The target is a MarR family winged helix-turn-helix transcriptional regulator.

Target sequence: MHRKNYNLLVQLIHLVEELENEHGFEKDLTMQDFQDYLNRSKPKEVAHSSQQNQISIKPEQRESDVINLDKKKNVENNISRLLLLINRHARNYAKKAFENTPLQTLEELSYLAMLYNITSITKSELINQNFQEKTSGTEIIRRLLANELAVQFNDGLDKRSKRLKITENGKRLLESMFKKLGLVSELLVHNLATDERDMLLAILQKLDIFHRSEYAEIRNMDIQQLQAFLQPK

Starting binder: MIEELKRELEKLEPDLREAIRRLEELVRSGELTASQAAWALEFGRSSASGEAGRNPKRYERLTRLIRALFQEIEREARS

Predicted starting complex, target first:
Amino acid sequence: MHRKNYNLLVQLIHLVEELENEHGFEKDLTMQDFQDYLNRSKPKEVAHSSQQNQISIKPEQRESDVINLDKKKNVENNISRLLLLINRHARNYAKKAFENTPLQTLEELSYLAMLYNITSITKSELINQNFQEKTSGTEIIRRLLANELAVQFNDGLDKRSKRLKITENGKRLLESMFKKLGLVSELLVHNLATDERDMLLAILQKLDIFHRSEYAEIRNMDIQQLQAFLQPK
Amino acid sequence: MIEELKRELEKLEPDLREAIRRLEELVRSGELTASQAAWALEFGRSSASGEAGRNPKRYERLTRLIRALFQEIEREARS
């Protein structure tokens, strides 16, 4: 273990102790139990635990240095983790809007919304524009077709290509969803002031433009190629 | 004002004509607000990869015109 990660290790030990107190000491905890615990709550109070074993270490040793975290060194990692957690919350809220509809996922909604804005599109182009792998995208389209929210037909220019267009049922479903989706969107940022919402939107748009523009190149990279891509020029 | 905005939008993006027609009805009926109707088109367009990255001025102009259109429709419907 590298010494500068010692504070992180102490923090993780504290989180495990919190989980043990919750579950009792008669059950062996698993990594899955720990992941489930982290997903239920933010671990913001772990850094203040003083339950460290004091048997071999004198009090004047740098206990504060051991539990201190260098927040600056972890900025990118915390951003990445929080985006994943916020996405999970957004998906959970969206499920409330999908109740009593054929929709099960935000991806199905995304595909349907794209079809609402266009006359038709090929299956391949629809999947690529949503940054999906072919297998996942094909399954989403299959569900839209099965629920009669979209129809498939032959491309007049390329008979090997299948095109999709939204049905009247798909249009009405999507139109009925926008009020409910507005509530979900408000909930997601409800605690933010207007200027904070504007700043967040600008930052997210900046990130979105970069990842959209680099999607085709990055999707085919291995980790060594990604490391090279990230080098300064 | 409304018809002028519609003509400009149709020149820039004729594929939106049907969606705009349907959303106008929903704004006039009060089922959607102007903001919700504009977001309906923005949500589908923001999912698409090419336009905002390749032609950001066109994308921004479309966004402004869409928002202006539904604001005018809502104002007219409430007067």

All structures here are computed rather than measured, as is every verdict on whether a mutation strengthens binding, weakens it or leaves it alone.

## Candidate 1: Arg22, Ala40, Phe43

With alanine in place of the binder's Arg22, leucine in place of Ala40 and tyrosine in place of Phe43, predicted binding is much weaker than for the starting design, our first reference. In that reference, Arg22 forms salt bridges with target Glu168 and Glu175, Ala40 lies against target Phe178, and Phe43 rests on target Leu109 and Ala113. The candidate has no reliable pose, so we cannot separate the lost charge from the altered hydrophobic contacts.

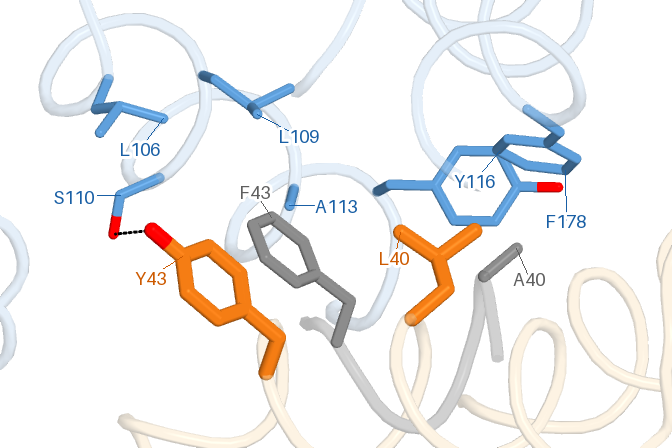
Tyrosine in place of Phe43 and leucine in place of Ala40, with old side chains gray, new ones orange, and target residues, including Leu109, Ala113 and Phe178, blue. Each close-up shows one of several predicted models, with close polar atoms joined by dashes; only those that persist from model to model count as bonds in the text.

## Candidate 2: Arg22, Ala40

Leucine in place of Arg22 and isoleucine in place of Ala40 are expected to hurt badly. Again no dependable complex emerges. Leucine cannot pair with the target's two glutamates, and branched isoleucine may crowd target Phe178.

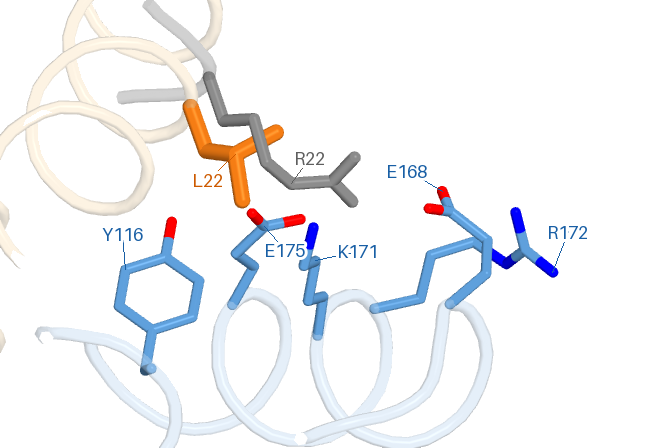
Leucine in place of Arg22, overlaid on the reference pose near target Glu168 and Glu175.

## Candidate 3: Leu16, Ser47

Tryptophan in place of Leu16, with aspartate in place of Ser47, comes out behind in the prediction. On helix 2, tryptophan meets target Asn117 as leucine does, gaining no new partner. On helix 3, Ser47 grazes target Ser110 and Met114, among others, whereas aspartate holds no lasting contact. The backbone hydrogen bond from neighbouring Ser46 to target Arg212 also disappears.

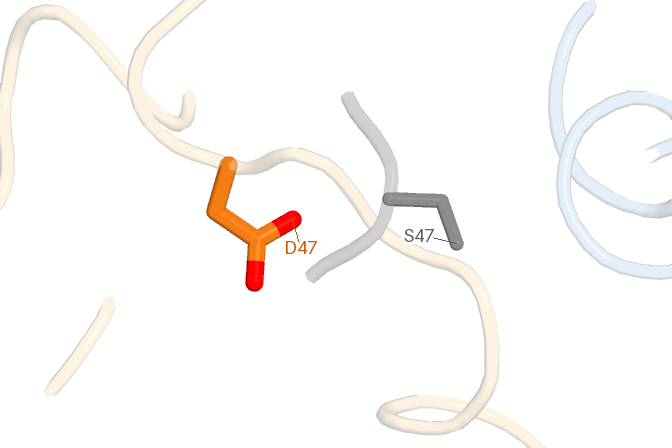
Aspartate in place of Ser47, with the old binder overlaid on the new pose and no target residue near enough to draw.

## Candidate 4: Arg22, Phe43

Given tyrosine in place of Arg22 and histidine in place of Phe43, the binder is far less likely to bind, by the model. Its position on the target is uncertain, so we can only infer why: tyrosine lacks the charge for salt bridges, and histidine is more polar than target Leu109 and Ala113 probably favor.

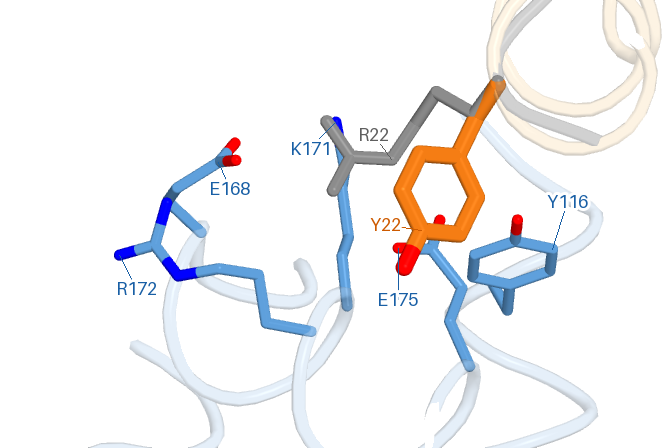
Tyrosine in place of Arg22, overlaid on the reference pose near target Glu168, Lys171 and Glu175.

## Candidate 5: Trp39, Gly44, Ser46

Helix 3 takes isoleucine in place of Trp39, tyrosine in place of Gly44 and leucine in place of Ser46, and the modelled interaction gets much weaker. In the reference, Trp39 covers target Phe178 and Leu181, Gly44 skims target Ala113, Met114 and Asn117, and Ser46 bonds through its backbone to target Arg212. No trustworthy pose remains. Isoleucine may cover too little surface, or tyrosine may lack room where glycine fits.

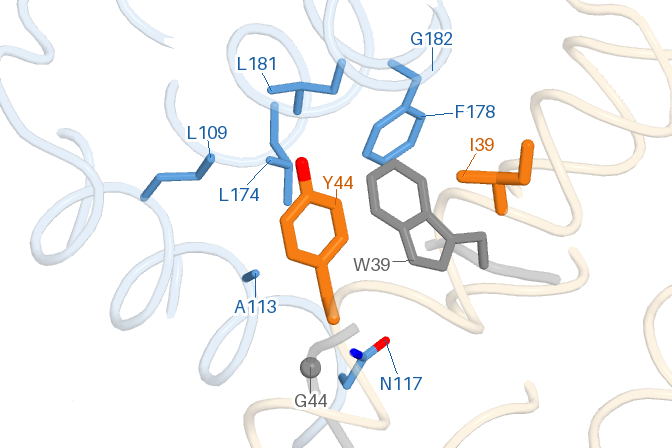
Tyrosine in place of Gly44 and isoleucine in place of Trp39, with target Ala113, Asn117, Phe178 and Leu181.

## Candidate 6: Glu18, Leu41

Arginine in place of Glu18 and serine in place of Leu41 put this candidate far behind in the prediction, without a credible pose. Glu18 forms a salt bridge with target Lys171, so arginine would turn attraction into repulsion. Leu41 bonds to target Asn117 through its backbone, which serine could also do, but the loss of leucine's bulk might loosen the surrounding packing.

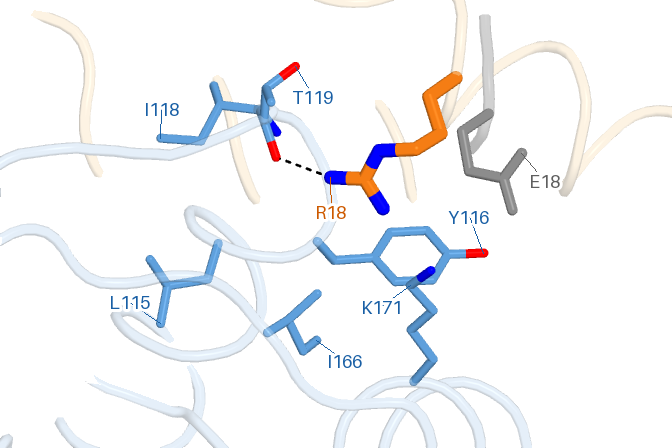
Arginine in place of Glu18, with target Tyr116, Thr119 and Lys171.

## Candidate 7: Asp15, Leu41

With histidine in place of both Asp15 and Leu41, predicted binding is weaker. Position 15 trades a hydrogen bond with target Thr119 for contact with target Ile118. His41 still hydrogen-bonds to target Asn117, and binder Leu23 now reaches target Phe178. The lost bond may outweigh these gains, though neither histidine is tested alone.

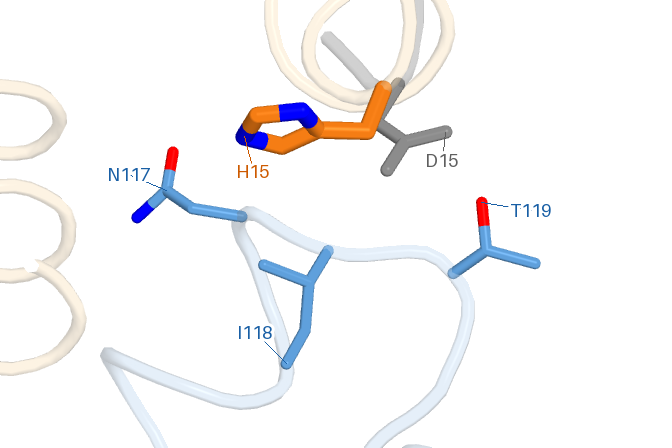
Histidine in place of Asp15, beside target Asn117, Ile118 and Thr119.

## Candidate 8: Leu32, Trp39, Ser49

Methionine in place of Leu32, phenylalanine in place of Trp39 and asparagine in place of Ser49 are together expected to help. In the loop before helix 3, flexible methionine settles against target Glu175, Phe178 and Lys179, which leucine only brushes. Phe39 keeps the contact with target Phe178 but gives up Leu181.

In the loop after helix 3, Ser49 hardly reaches the target, while Asn49 lies against target Gln129 and Phe131 and shares a backbone hydrogen bond with Gln129. Binder Glu31 also gains a salt bridge to target Lys179, and binder Gln36 bonds to that lysine's backbone and touches Phe178. The credit cannot be divided, and all three mutations enter the new reference.

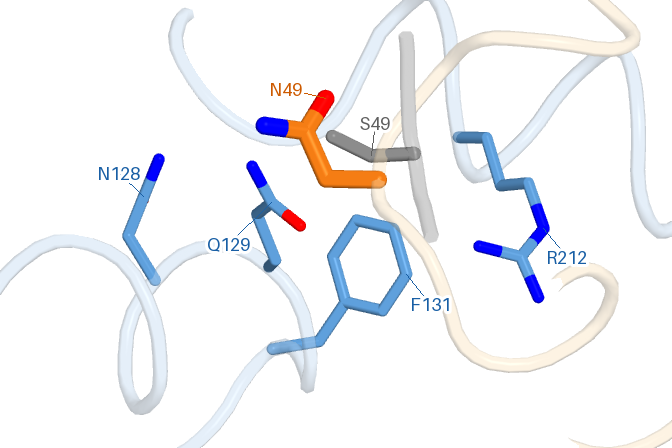
Asparagine in place of Ser49, with target Asn128, Gln129, Phe131 and Arg212.

## Candidate 9: Leu26, Glu31

With phenylalanine in place of Leu26 and serine in place of Glu31, the modelled interaction gets far weaker. Phenylalanine touches target Glu175 as leucine does, but serine loses the salt bridge to target Lys179. Binder Met32 also leaves Lys179, Gln36 leaves target Phe178, and Glu18 no longer pairs with target Lys171. The contacts in this region appear to depend on one another.

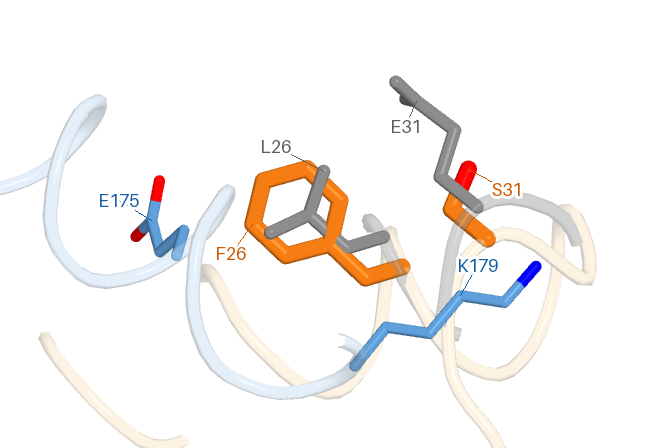
Phenylalanine in place of Leu26 and serine in place of Glu31, with target Glu175 and Lys179.

## Candidate 10: Arg22, Ala52

Lysine in place of Arg22 and leucine in place of Ala52 make the design much less likely to bind, by the model, which cannot place it reliably. Lysine keeps the positive charge but may be less able than arginine's broad guanidinium group to span two glutamates. Alternatively, leucine may disturb the loop where Ala52 just reaches target Ile209.

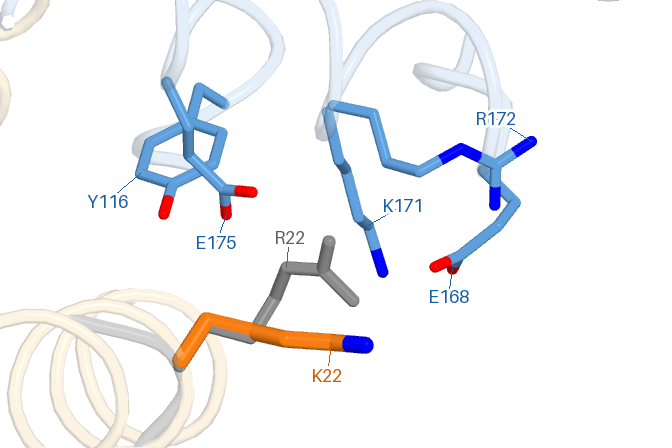
Lysine in place of Arg22, overlaid on the reference pose near target Glu168 and Glu175.

## Candidate 11: Phe43, Ala48, Arg64

This candidate has tryptophan in place of Phe43, asparagine in place of Ala48 and glutamate in place of Arg64, and it comes out behind in the prediction. Tryptophan keeps phenylalanine's partners and adds a hydrogen bond to target Ser110. Position 48 exchanges a backbone bond to target Arg212 for contact with target Met114, while position 64, on helix 4, has no stable partner either way. Contacts with target Asn117, Lys171 and Phe178 are lost elsewhere, so the larger ring may carry a cost at a distance.

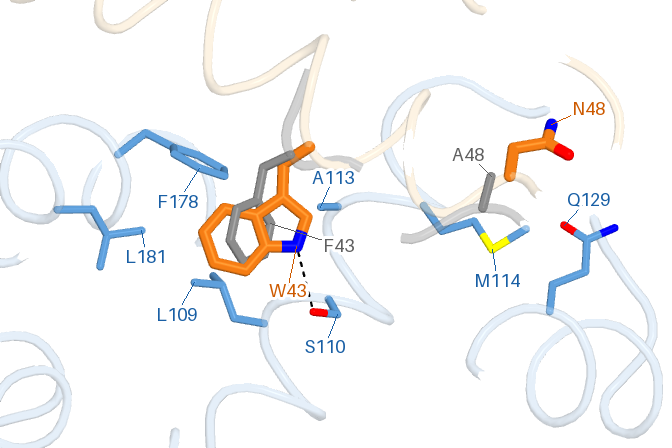
Tryptophan in place of Phe43 and asparagine in place of Ala48, with target Leu109, Ser110 and Met114.

## Candidate 12: Ala40, Phe43, Ala48

Methionine in place of Ala40, tryptophan in place of Phe43 and asparagine in place of Ala48 are expected to hurt. Met40 reaches target Tyr116, Leu174 and Glu175, but positions 40 and 43 both leave target Phe178. Asn48 touches target Arg212 without the former backbone bond. Binder Glu31, Met32 and Gln36 each lose an interaction with target Lys179, as if added bulk were prying that region away.

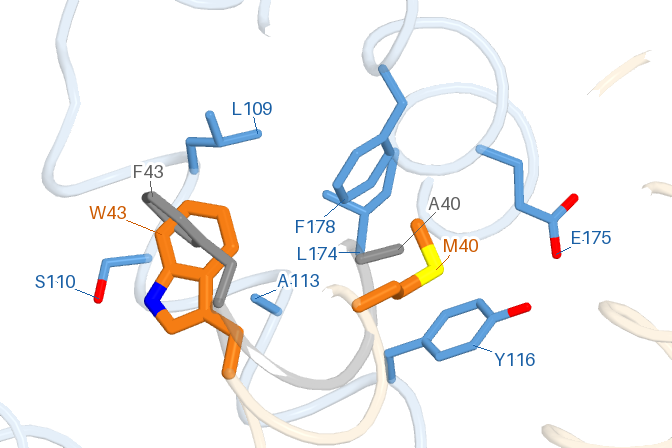
Tryptophan in place of Phe43 and methionine in place of Ala40, with target Tyr116, Leu174 and Phe178.

## Candidate 13: Ala19, Glu60

With proline in place of Ala19 and leucine in place of Glu60, predicted binding is stronger, and both pass into the reference. Proline sits on target Tyr116 as alanine does. On helix 4, leucine grazes target Ile209, where glutamate has no steady partner. The binder shifts, and its Asp15 gains a hydrogen bond to the backbone of target Thr119. Proline might reshape helix 2, but the mutated residues' own contacts do little to explain the gain.

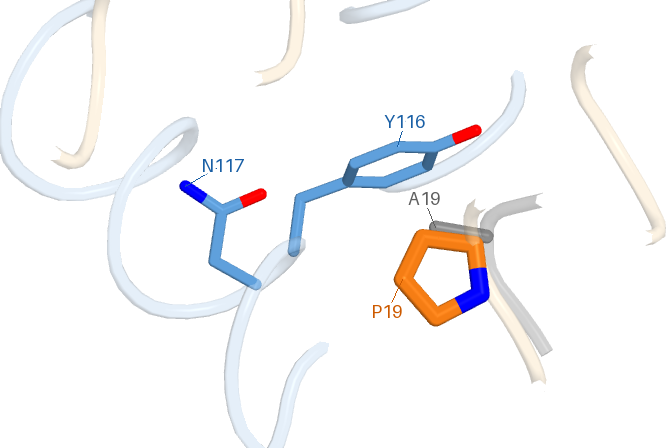
Proline in place of Ala19, beside target Tyr116 and Asn117.

## Candidate 14: Glu18, Asn49

Tyrosine in place of Glu18 and leucine in place of Asn49 weaken the modelled interaction. Glu18 by now only brushes target Lys171, and tyrosine is similarly peripheral near target Thr119. The likelier cause is position 49: asparagine hydrogen-bonds to the backbones of target Asn128 and Gln129 and rests against target Phe131 and Tyr215, whereas leucine makes only glancing contact.

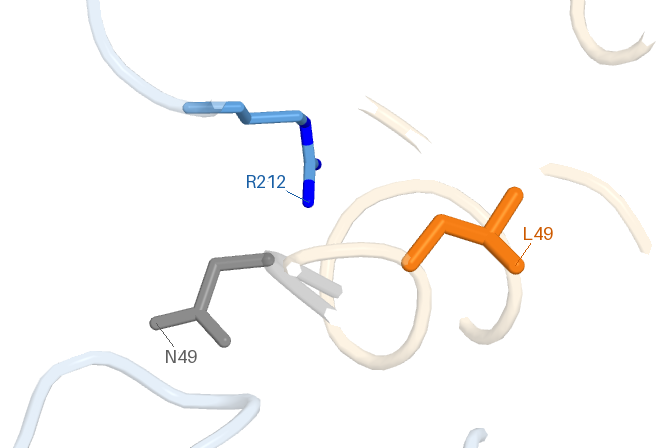
Leucine in place of Asn49 near target Arg212, with the old binder overlaid on the new pose.

## Candidate 15: Phe39, Leu60

Asparagine in place of Phe39, with glutamate back in place of Leu60, falls far behind in the prediction. Position 39 loses target Phe178, and position 60 its faint contact with target Ile209. The binder moves, its Glu31 and Met32 release target Lys179, and its Gln36 leaves Phe178. A small polar side chain probably cannot replace the ring on this hydrophobic patch, though the reversal at 60 may contribute.

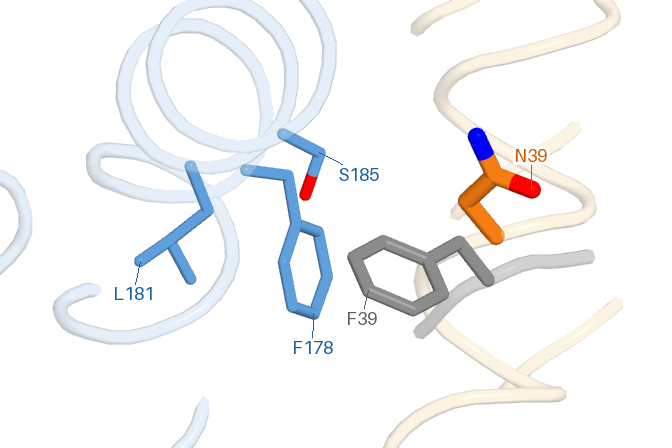
Asparagine in place of Phe39, with target Phe178, Leu181 and Ser185.

## Candidate 16: Arg45, Ala48

With alanine in place of Arg45 and asparagine in place of Ala48, the candidate comes out ahead in the prediction and becomes the reference. Position 48 again trades its backbone bond to target Arg212 for contact with target Met114. Binder Ser47 joins it there and Phe39 reaches target Leu181, although Met32 and Asn49 shed some contacts.

Alanine removes a positive charge near target Arg212, which may ease repulsion. Asn48 also appears in candidates 11 and 12, so either Ala45 supplies the gain or the accompanying mutations there mask a benefit.

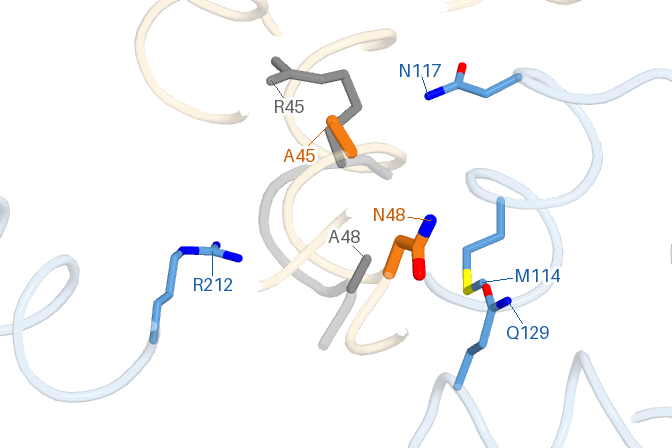
Asparagine in place of Ala48 and alanine in place of Arg45, with target Met114, Asn117 and Arg212.

## Candidate 17: Ala40, Phe43, Arg64

Methionine in place of Ala40, tryptophan in place of Phe43 and glutamate in place of Arg64 leave the design less likely to bind, by the model. Met40 again reaches target Tyr116 and Leu174, Trp43 bonds to target Ser110, and position 64 stays out of steady contact. As in candidate 12, positions 40 and 43 leave target Phe178 and the hold on target Lys179 loosens. Binder Asn49 also loses its backbone pairing with target Gln129.

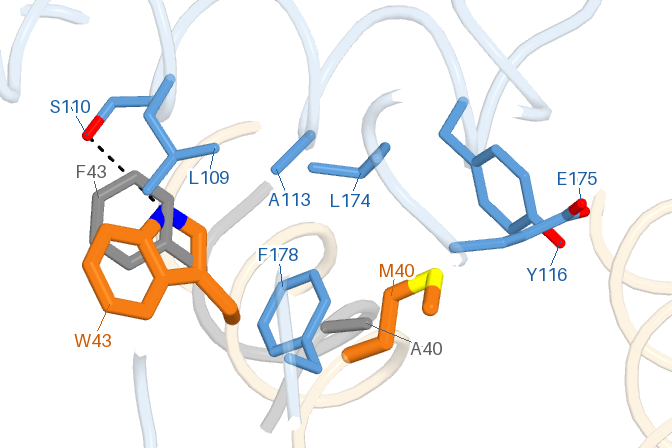
Tryptophan in place of Phe43 and methionine in place of Ala40, with target Ser110, Tyr116 and Phe178.

## Candidate 18: Ala40, Ser47, Gly50

With phenylalanine in place of Ala40, alanine in place of Ser47 and glutamate in place of Gly50, predicted binding is much weaker. Phe40 keeps target Phe178 and adds Tyr116 and Leu174, yet binder Met32 and Gln36 lose target Lys179, again suggesting too much bulk. Ala47 lacks the hydroxyl for serine's hydrogen bond to target Ser110. Loop position 50 only skims target Gln129, before and after.

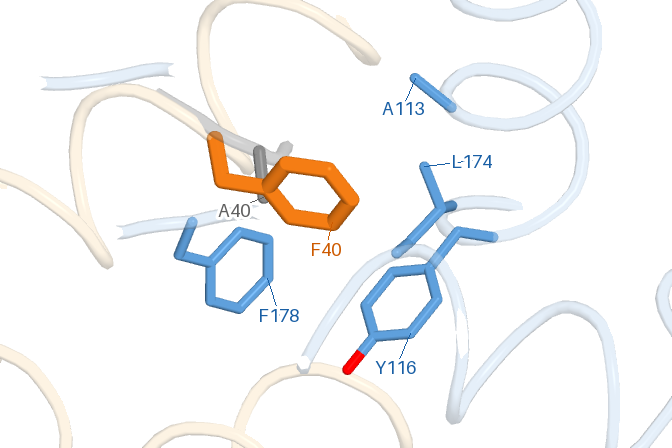
Phenylalanine in place of Ala40, with target Ala113, Tyr116, Leu174 and Phe178.

## What the predictions favor

Candidate 16 is the best overall, with predicted binding far stronger than at the start. It combines the mutations of candidates 8, 13 and 16.

Final binder: MIEELKRELEKLEPDLREPIRRLEELVRSGEMTASQAAFALEFGASSNNGEAGRNPKRYLRLTRLIRALFQEIEREARS

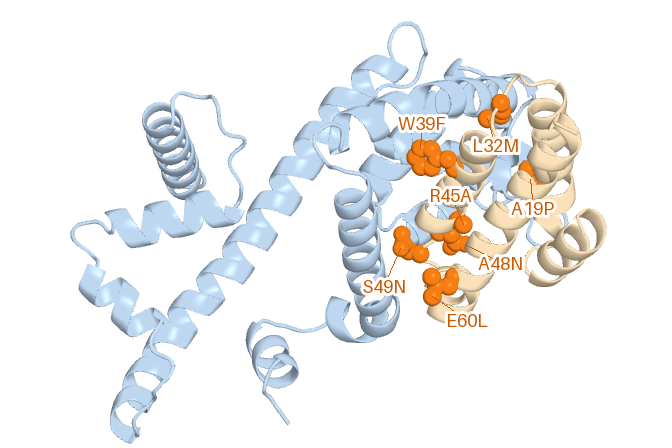
The final complex, with the target pale blue, the binder pale orange and side chains that differ from the start as orange spheres.

The predictions favor a closely fitted hydrophobic centre on binder helix 3: phenylalanines at 39 and 43 and a small alanine at 40, together covering target Leu109, Phe178 and Leu181. Beside it, binder Met32 and Gln36 hold target Lys179, with glutamate retained at 31.

Around this centre they favor specific polar partners: Asp15 for target Thr119, Arg22 for target Glu168 and Glu175, Ser47 for target Ser110, and Asn49 for the backbone of target Gln129. On helix 2, nonpolar Pro19 and Leu23 cover target Tyr116.

They disfavor replacing Arg22, enlarging Ala40, exchanging Phe43 for other rings, losing the aromatic ring at 39, and making 47 or 49 nonpolar. Every candidate changes several residues, so each preference is an inference. Still, the modelled pattern recurs: new contacts from a larger side chain do not pay when established contacts are lost around it.